# An antibody Fv against the ribosomal silencing factor RsfS

The antibody covered a surface of bacterial RsfS formed by short helices, the adjoining strand and nearby loops, where aromatic and aliphatic side chains lay among acidic ones. All structures and binding outcomes described here were computed predictions, and none was measured experimentally.

Target sequence: MTPMEKARLCLATILERKAVDPVLLHVEGLTTVADYFLITGGNSTRQVQAISRHLQRTLKDKGVKAYGVEGEQEGRWVLLDYGEVVIHVFYQPVREFYDLEGLWVEAPEVSLET

Starting design: VH: QVQLQESGPGLVKPSETLSLTCTVSGFSVDDYLLHWVRQAPGKGLEWLGVIGYGGLLLYNTPFTSRLTISVDTSKNQFSLKLSSVTAADTAVYYCARQRSSYFAHWGQGTLVTVSS VL: EIVLTQSPDFQSVTPKEKVTITCRASQSLRKKLHWYQQKPDQSPKLLIKHASTLVSGIPSRFSGSGSGTDFTLTINSLEAEDAATYYCQQFVYGRSTFGQGTKLEIK

A model of the two together, with the target as the first chain:
């Protein structure tokens, strides 16, 4: 599975739980952390947790294992590390405060269309 | 139905603490980023700080040592305290609610005059 | 800190003319730049969000454009009621700044 294919799988999966305003950033060459950042949110901490759990279950069923998951118990800012793709799921007010995508203004946004 | 209303003393003596409260209705203070903005007479808008869910808090740099923003969830209010005021702190003070990165809802503003 | 620089500071304008106000950001904002109108003794009123999206209830003579660092507010047929001070605003990394304002007066 290519990094882009993994990123698209993650995107499709979070949308199944109505993830809010997803943004997919191509960060290859701007950082060594990952090739893609997927940034999204939920309208409650419970929705954030549901998105995170659904993502993990779906990717596990396809043989894709997370290297780490942080913040899921609180549901305020969940980080899911899948190597080439790092996913951030925020409670929306927390997302608005930190503006993670604003730190990466030079990263191209990947089109969410097919 | 979304409303914000500033309240507090309109006159404060130099060196004392300016204290204002924003009472909100139509939403919970816990669900949004909430701001204080001021405007000195004849001057532009000046952002003071933001408070939000889970203790998210940031002050505009010049005010870091004098400014305290806090929330009282039980009263659905948030507050501003500005210590050691001078005449330069005379302004209309606004509270505002953020959505996305903009401020669609503002209070009407309250004039605070710093004078002996 | 992101600095927003508006131009002009002041403009005297004739009704029915086109007015253009600019805002330049010290860093790229993509489209996260918003425009407000403030009349004397009133709170600021949001006109344009995300550079170009007209807020519901705002007259269609107002429009916004730009991305990155250069943004423009346009009033396509000025009316007397548009005499006001206009501000651009951003919020990035937990901090907001406003432009210094542009005052429009009717000739």
């Amino acid at each position: 599975m290519t990094p882009m294919e993994k990123a698209r799988l993650c995107l499709a999966t979070i949308l199944e739980r109505k993830a809010v305003d997803p943004v997919l950033l191509h960060v290859e060459g701007l950082t060594t952390v990952a090739d893609y950042f997927l940034i999204t949110g939920g309208n409650s901490t419970r929705q954030v947790q549901a998105i995170s759990r659904h993502l993990q279950r779906t990717l596990k069923d396809k043989g894709v294992k997370a290297y780490g998951v942080e913040g899921e118990q609180e549901g305020r800012w969940v980080l899911l590390d899948y190597g080439e793709v790092v996913i951030h799921v925020f409670y929306q007010p927390v997302r608005e405060f930190y503006d993670l995508e604003g730190l990466w203004v030079e990263a191209p946004e990947v089109s969410l269309e097919t | 139905q979304v409303q914000l209303q500033e309240s507090g003393p309109g006159l404060v003596k130099p060196s004392e603490t300016l204290s204002l409260t924003c009472t909100v209705s139509g939403f919970s203070v816990d669900d949004y980023l909430l701001h204080w903005v001021r405007q000195a007479p004849g001057k532009g808008l000046e952002w003071l700080g933001v408070i939000g869910y889970g203790g998210l808090l940031l002050y505009n740099t010049p005010f870091t040592s004098r400014l305290t923003i806090s929330v009282d969830t039980s009263k659905n209010q948030f507050s501003l305290k500005l210590s050691s005021v001078t005449a330069a702190d005379t302004a209309v003070y606004y509270c505002a609610r953020q959505r996305s990165s903009y401020f669609a809802h503002w209070g009407q503003g309250t004039l605070v005059t710093v004078s002996s | 800190e992101i600095v927003l620089t508006q131009s002009p500071d002041f403009q005297s304008v004739t009704p029915k003319e086109k007015v253009t106000i600019t805002c330049r950001a010290s860093q790229s904002l993509r489209k996260k730049l918003h425009w407000y109108q403030q009349k004397p003794d009133q709170s600021p009123k949001l006109l344009i969000k995300h550079a170009s999206t007209l807020v519901s209830g705002i007259p269609s003579r107002f429009s916004g454009s730009g991305s990155g660092t250069d943004f423009t507010l346009t009033i396509n047929s000025l009316e007397a009621e548009d005499a006001a001070t206009y501000y651009c605003q951003q919020f990035v990394y937990g901090r907001s700044t406003f432009g210094q304002g542009t005052k429009l007066e009717i000739k």

Numbering ran sequentially along each chain rather than by an antibody scheme. Each design was made from, and compared with, the best one so far, called the working design, which was replaced only where stated.

## Around the target's Asp99

Light-chain Val92Asn scored far below the starting design. Valine had only grazed target Asp99, and the variant could not be placed reliably, so contacts did not explain the drop.

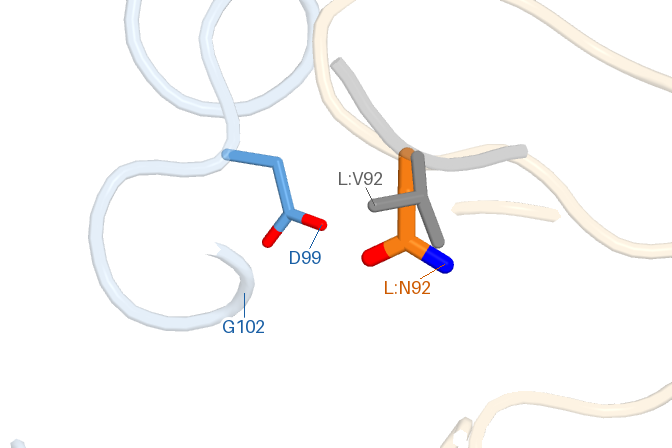
Light-chain Val92Asn overlaid on the earlier pose, with the old side chain gray, the new one orange, and target Asp99 and Gly102 blue. Each close-up shows one of several predicted models, with close polar atoms joined by dashes; the text follows the consensus of the predictions, so the two can differ.

Heavy-chain Ser101Tyr scored above the start and became the working design. Serine had made no steady contact, whereas tyrosine lay against target Glu96 and Asp99 and hydrogen-bonded to Asp99. Its longer reach probably outweighed the loss of packing between light-chain Phe91 and target Phe97.

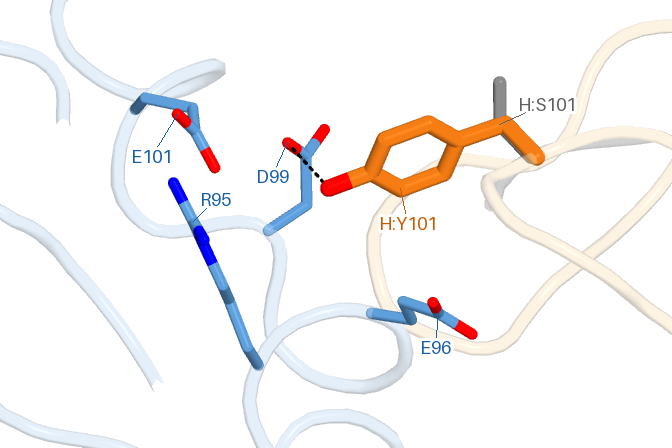
Heavy-chain Ser101Tyr with target Glu96 and Asp99.

## Heavy-chain CDR1 and CDR2

Heavy-chain Asp31Asn scored about level with the working design and was not kept. Asparagine turned glancing contact with target Tyr91 and Pro93 into a hydrogen bond to Tyr91, without evident benefit.

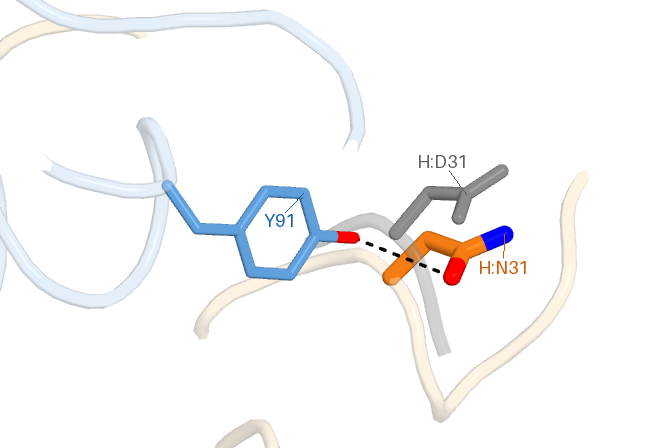
Heavy-chain Asp31Asn with target Tyr91.

Heavy-chain Leu33Val/Tyr53Arg/Leu56Phe/Tyr101Asn was far less likely to bind, by the model. The original residues had covered target Arg76, Tyr91, Val94 and Glu96 through Asp99. No dependable pose emerged, and no single substitution could be blamed.

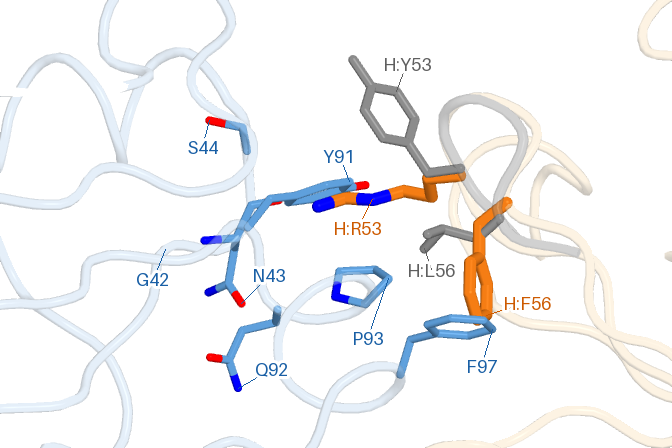
Heavy-chain Tyr53Arg/Leu56Phe overlaid on the earlier pose, with target Tyr91, Pro93 and Phe97.

Heavy-chain Leu33Tyr scored far below the working design. Leucine had rested on target Glu96 and Phe97. The variant's placement was uncertain, but the larger, rigid ring may not have fitted that space.

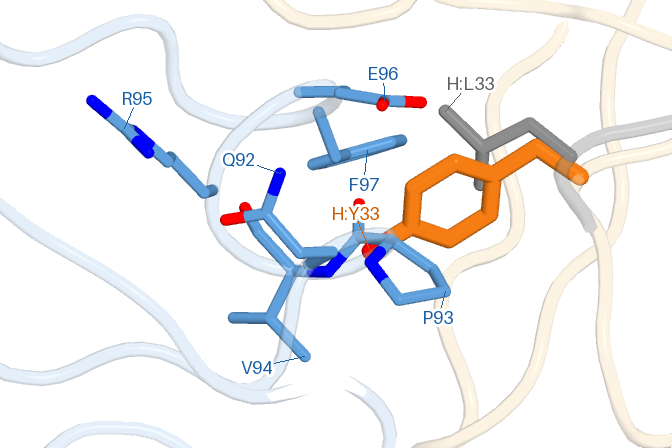
Heavy-chain Leu33Tyr overlaid on the earlier pose, with target Pro93, Glu96 and Phe97.

Heavy-chain Asp31Ile/Tyr53Phe/Leu57Ile with light-chain Tyr93Ile scored below the working design. Heavy-chain Phe53 kept target Tyr91 and exchanged Arg76 for Pro93 and Val94, while heavy-chain Leu56 lost Val94. Both heavy-chain isoleucines remained peripheral. Light-chain Ile93 kept target Leu103 and added a backbone hydrogen bond to Asp99. These mixed changes gave no clear cause.

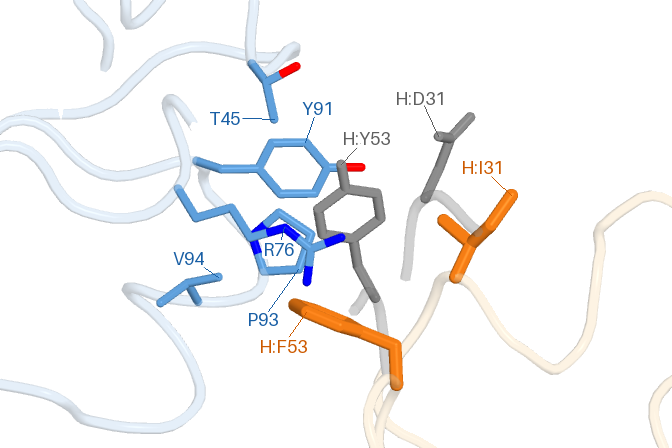
Heavy-chain Asp31Ile/Tyr53Phe with target Arg76, Tyr91, Pro93 and Val94.

Heavy-chain Gly54Asp left the modelled likelihood of binding essentially unchanged and was set aside. A salt bridge to target Arg76 replaced a backbone hydrogen bond to the same residue, apparently an even trade.

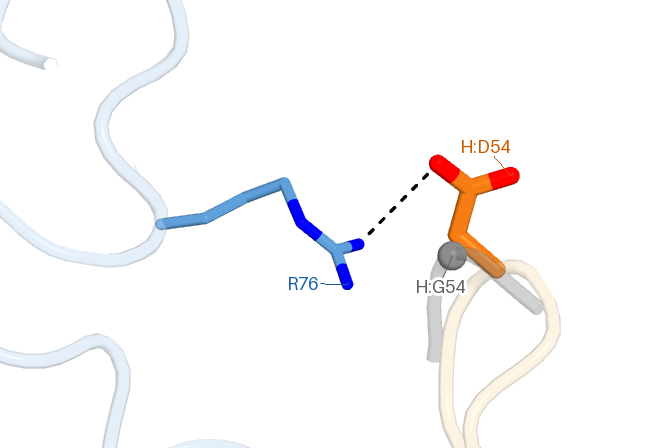
Heavy-chain Gly54Asp with target Arg76.

## Light-chain CDR3 and the neighbouring heavy-chain loops

Light-chain Tyr93Gln scored above the working design and was carried forward. Glutamine preserved packing on target Leu103 and added both packing and a backbone hydrogen bond at Asp99. Light-chain Ser28 also settled against target Val105. The broader contact may have accounted for the gain.

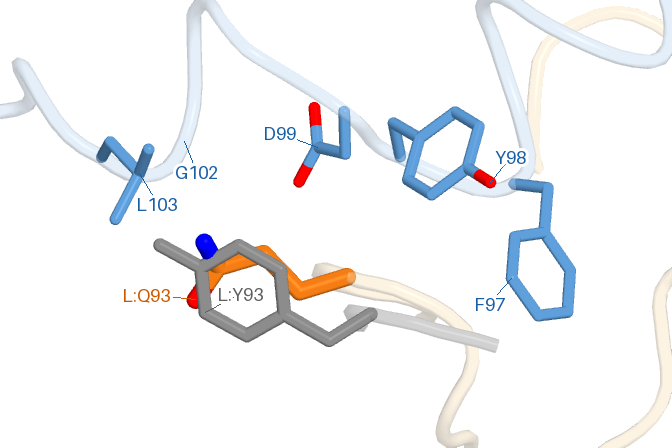
Light-chain Tyr93Gln with target Asp99 and Leu103.

With light-chain Gly94Thr, the model judged binding less likely. Glycine had formed a backbone-to-backbone hydrogen bond with target Phe97, whereas threonine merely packed there. Heavy-chain Val50 also lost its packing on target Phe97, as did light-chain Gln93 on target Asp99. Having no side chain probably let glycine bring the two backbones together.

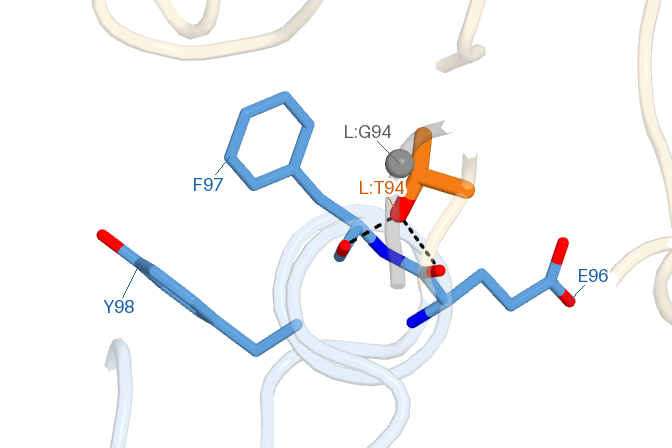
Light-chain Gly94Thr with target Glu96, Phe97 and Tyr98.

Heavy-chain Tyr53Pro scored above the working design and replaced it. Tyrosine had leaned on target Arg76 and Tyr91, while proline sat against Tyr91 and Pro93, a nonpolar patch that may have suited its compact ring. Heavy-chain Tyr101 gained a backbone hydrogen bond to target Glu96, although light-chain Gln93 and Ser28 lost their contacts with target Asp99 and Val105, respectively.

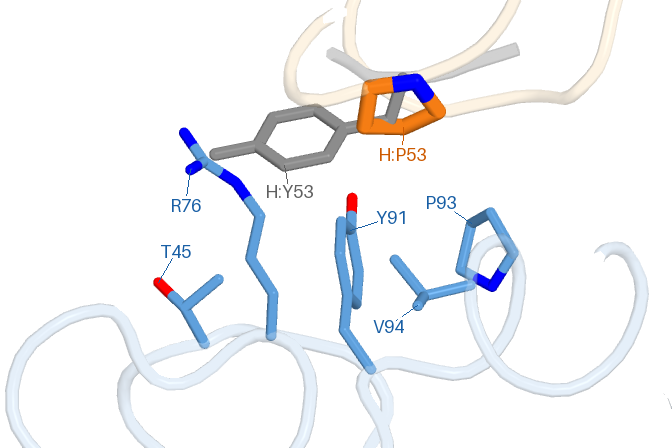
Heavy-chain Tyr53Pro with target Arg76, Tyr91 and Pro93.

Heavy-chain Leu58Tyr/Ser100Thr was less likely to bind, by the model. Like their predecessors, tyrosine packed against target Phe97 and threonine's backbone bonded to target Glu96. Heavy-chain Tyr101 lost its backbone hydrogen bond to Glu96, while light-chain Gln93 gained one to target Asp99. This exchange did not explain the decline.

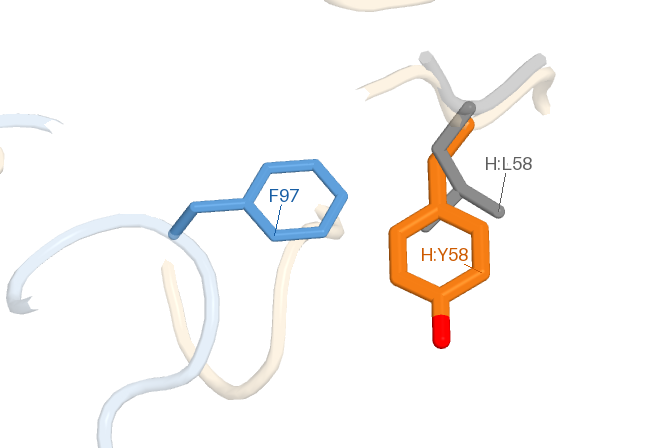
Heavy-chain Leu58Tyr with target Phe97.

Heavy-chain Ala104Asp with light-chain Val92His scored above the working design, and both were retained. Where valine had skimmed target Asp99, histidine hydrogen-bonded to it and packed against it and Gly102. Heavy-chain Tyr101 gained a hydrogen bond to target Asp99, light-chain Lys32 a salt bridge to target Glu101, and light-chain Ser28 packing on target Val105. Heavy-chain position 104 made no steady contact in either form, so histidine was the likelier contributor, though it was never tried alone.

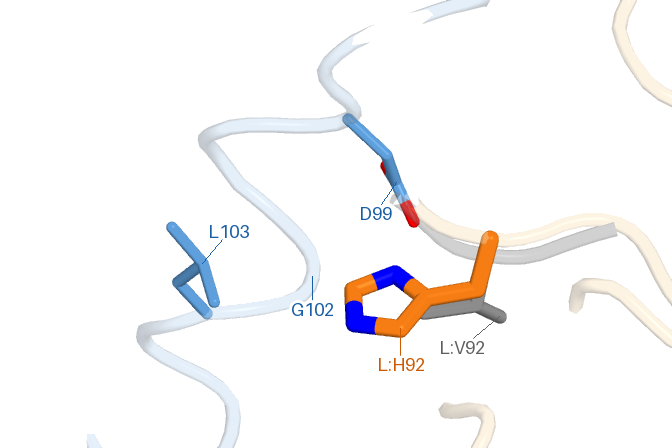
Light-chain Val92His with target Asp99, Gly102 and Leu103.

## The target's helices and the loop beyond them

Heavy-chain Leu56Gly/Arg99Thr/Tyr101Phe with light-chain Gly94Ser scored far below the working design. In the heavy chain, Gly56 gave up leucine's packing on target Val94, Phe97 and Tyr98, and position 99 stayed marginal. Heavy-chain Phe101 still lay against target Glu96 and Asp99, with a backbone bond to the former but no hydroxyl for the latter. Light-chain Ser94 bonded to the target Phe97 backbone through its side chain instead of its own backbone. The light chain also gained hydrogen bonds to target Asp99 but lost contacts at Glu101, Trp104 and Val105. Removing the leucine was a plausible cause, but was not isolated.

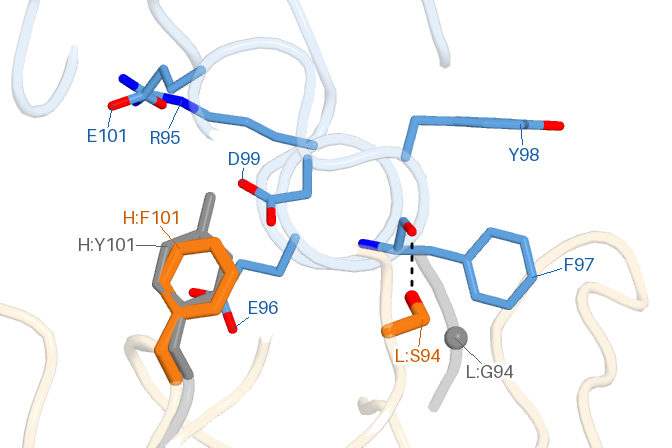
Heavy-chain Tyr101Phe and light-chain Gly94Ser with target Glu96, Phe97 and Asp99.

Light-chain Ser28Asn/Arg30Ser/Lys32Glu/Gly94Leu made binding far less likely, by the model, and gave no reliable pose. Light-chain Arg30 had hydrogen-bonded to the target backbone at Trp104, Val105 and Ala107 and paired with Glu109, while light-chain Lys32 had paired with target Asp99 and Glu101. Removing two positive charges and adding a negative one probably suited this acidic surface poorly. The other two substitutions may also have disturbed packing on target Val105 and the backbone bond to Phe97.

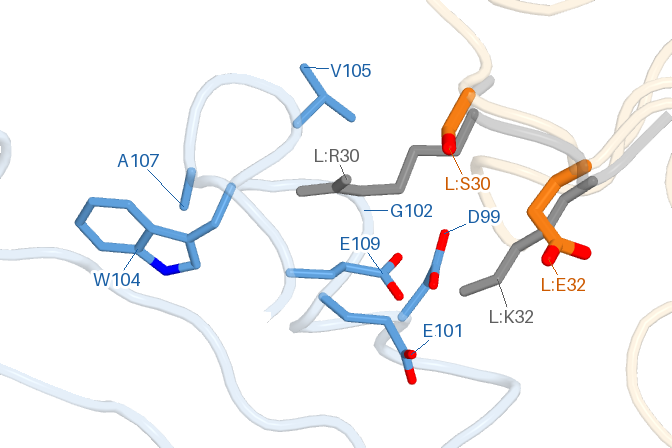
Light-chain Arg30Ser/Lys32Glu overlaid on the earlier pose, with target Asp99, Glu101, Val105 and Glu109.

Heavy-chain Leu58Asn/Tyr101Trp with light-chain Phe91Ser/Gln93Phe scored above the working design, and all four were kept. Light-chain Phe93 traded glutamine's hydrogen bonds to target Phe97 and Tyr98 for a backbone bond to Asp99, and spread its packing from Leu103 to include Asp99 and Gly102. Heavy-chain Trp101 still covered target Glu96 and Asp99, with a backbone bond to Glu96 in place of tyrosine's bond to Asp99. Heavy-chain Asn58 stayed on target Phe97, and the heavy-chain Asp30 backbone gained a bond to target Tyr91. Light-chain Ser91 lost phenylalanine's packing on target Glu96 and Phe97. The new aromatic rings may have compensated, but the substitutions were not tested separately.

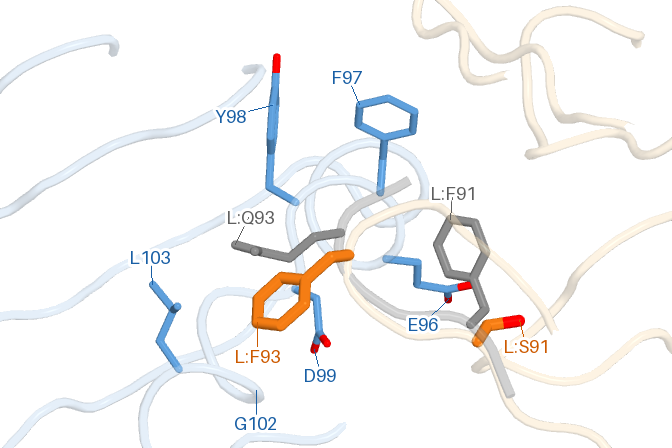
Light-chain Phe91Ser/Gln93Phe with target Phe97, Asp99, Gly102 and Leu103.

## Around the target's Pro93, Glu96 and Phe97

Heavy-chain Pro53Ser/Gly54Trp/Leu56Tyr/Ser100Asn scored far below the working design. Proline and leucine had covered target Tyr91, Pro93, Val94, Phe97 and Tyr98, glycine had brushed Arg76, and serine's backbone had bonded to Glu96. Two bulky rings may have crowded CDR2, but without a trustworthy pose this remained conjecture.

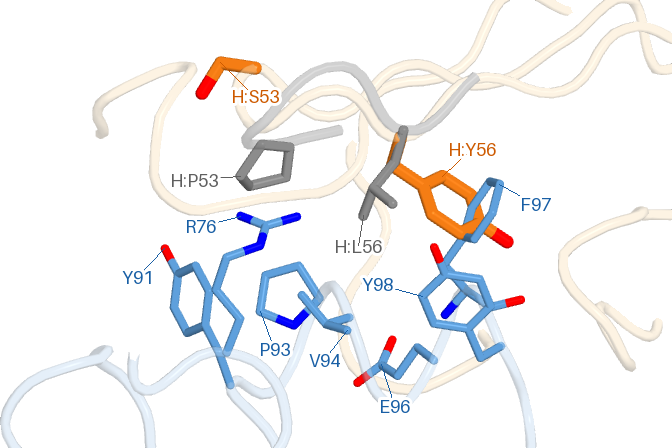
Heavy-chain Pro53Ser/Leu56Tyr overlaid on the earlier pose, with target Tyr91, Pro93, Val94 and Phe97.

Heavy-chain Gln98Arg lowered the modelled likelihood of binding. Glutamine had hydrogen-bonded to target Glu96. Arginine formed a salt bridge with that residue and bonded to its backbone, but light-chain His92 lost its packing on target Gly102. Accommodating the longer side chain may have cost more than the charge pair returned.

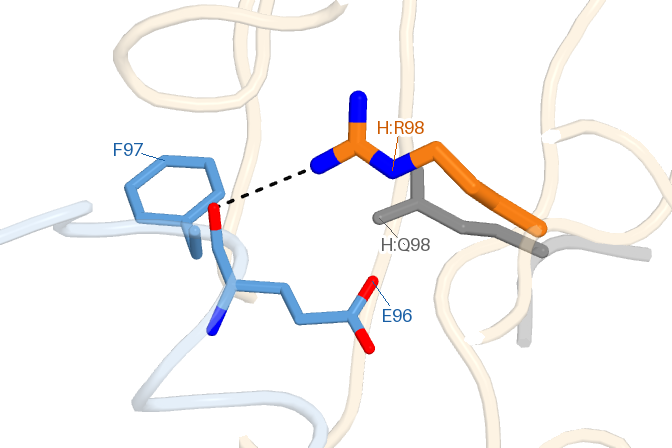
Heavy-chain Gln98Arg with target Glu96 and Phe97.

Heavy-chain Leu33Thr with light-chain Phe93Val scored far below the working design. Threonine replaced packing on target Pro93, Glu96 and Phe97 with a hydrogen bond to the Pro93 backbone. Valine kept target Leu103 and the backbone bond to Asp99, but no longer packed on Asp99 or Gly102. The heavy chain also lost backbone bonds to target Arg76 and Tyr91 and packing on Val94. Reduced nonpolar contact at either position could have been responsible.

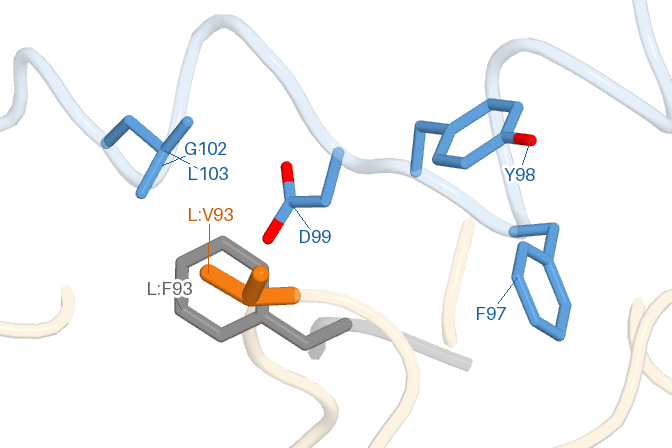
Light-chain Phe93Val with target Asp99, Gly102 and Leu103.

## The whole interface

The best design carried heavy-chain Tyr53Pro/Leu58Asn/Ser101Trp/Ala104Asp and light-chain Phe91Ser/Val92His/Tyr93Phe. It scored far above the start, and its interface was predicted with confidence.

Final design: VH: QVQLQESGPGLVKPSETLSLTCTVSGFSVDDYLLHWVRQAPGKGLEWLGVIGPGGLLNYNTPFTSRLTISVDTSKNQFSLKLSSVTAADTAVYYCARQRSWYFDHWGQGTLVTVSS VL: EIVLTQSPDFQSVTPKEKVTITCRASQSLRKKLHWYQQKPDQSPKLLIKHASTLVSGIPSRFSGSGSGTDFTLTINSLEAEDAATYYCQQSHFGRSTFGQGTKLEIK

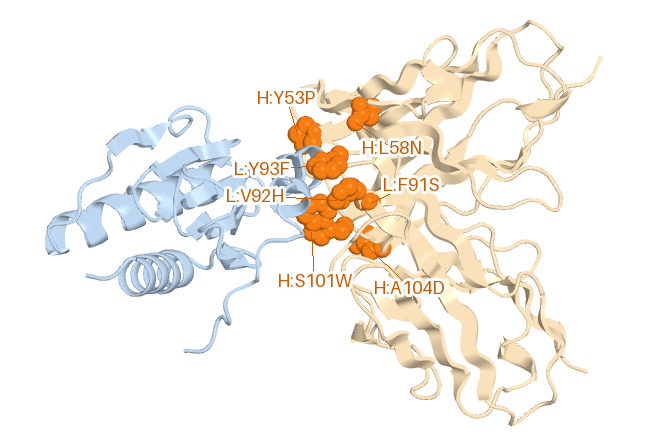
The final complex, with the target pale blue, the binder pale orange and side chains differing from the start as orange spheres.

In the heavy chain, the predictions favored close nonpolar coverage: leucines at 33 and 56 around target Phe97, and proline at 53 against target Tyr91 and Pro93. They also favored a large aromatic at heavy-chain 101 over target Glu96 and Asp99, with glutamine at heavy-chain 98 bonding to Glu96.

In the light chain, they favored glycine at 94 against the target Phe97 backbone. Designs with several substitutions further pointed to light-chain Arg30 and Lys32 facing the target's acidic residues, and to light-chain His92 and Phe93 over target Asp99, Gly102 and Leu103.

The predictions disfavored tyrosine at heavy-chain 33, arginine at heavy-chain 98, asparagine at light-chain 92 and threonine at light-chain 94, along with combinations that replaced either central leucine or removed the positive charges of light-chain CDR1. An added hydrogen bond or salt bridge was not in itself enough to improve predicted binding.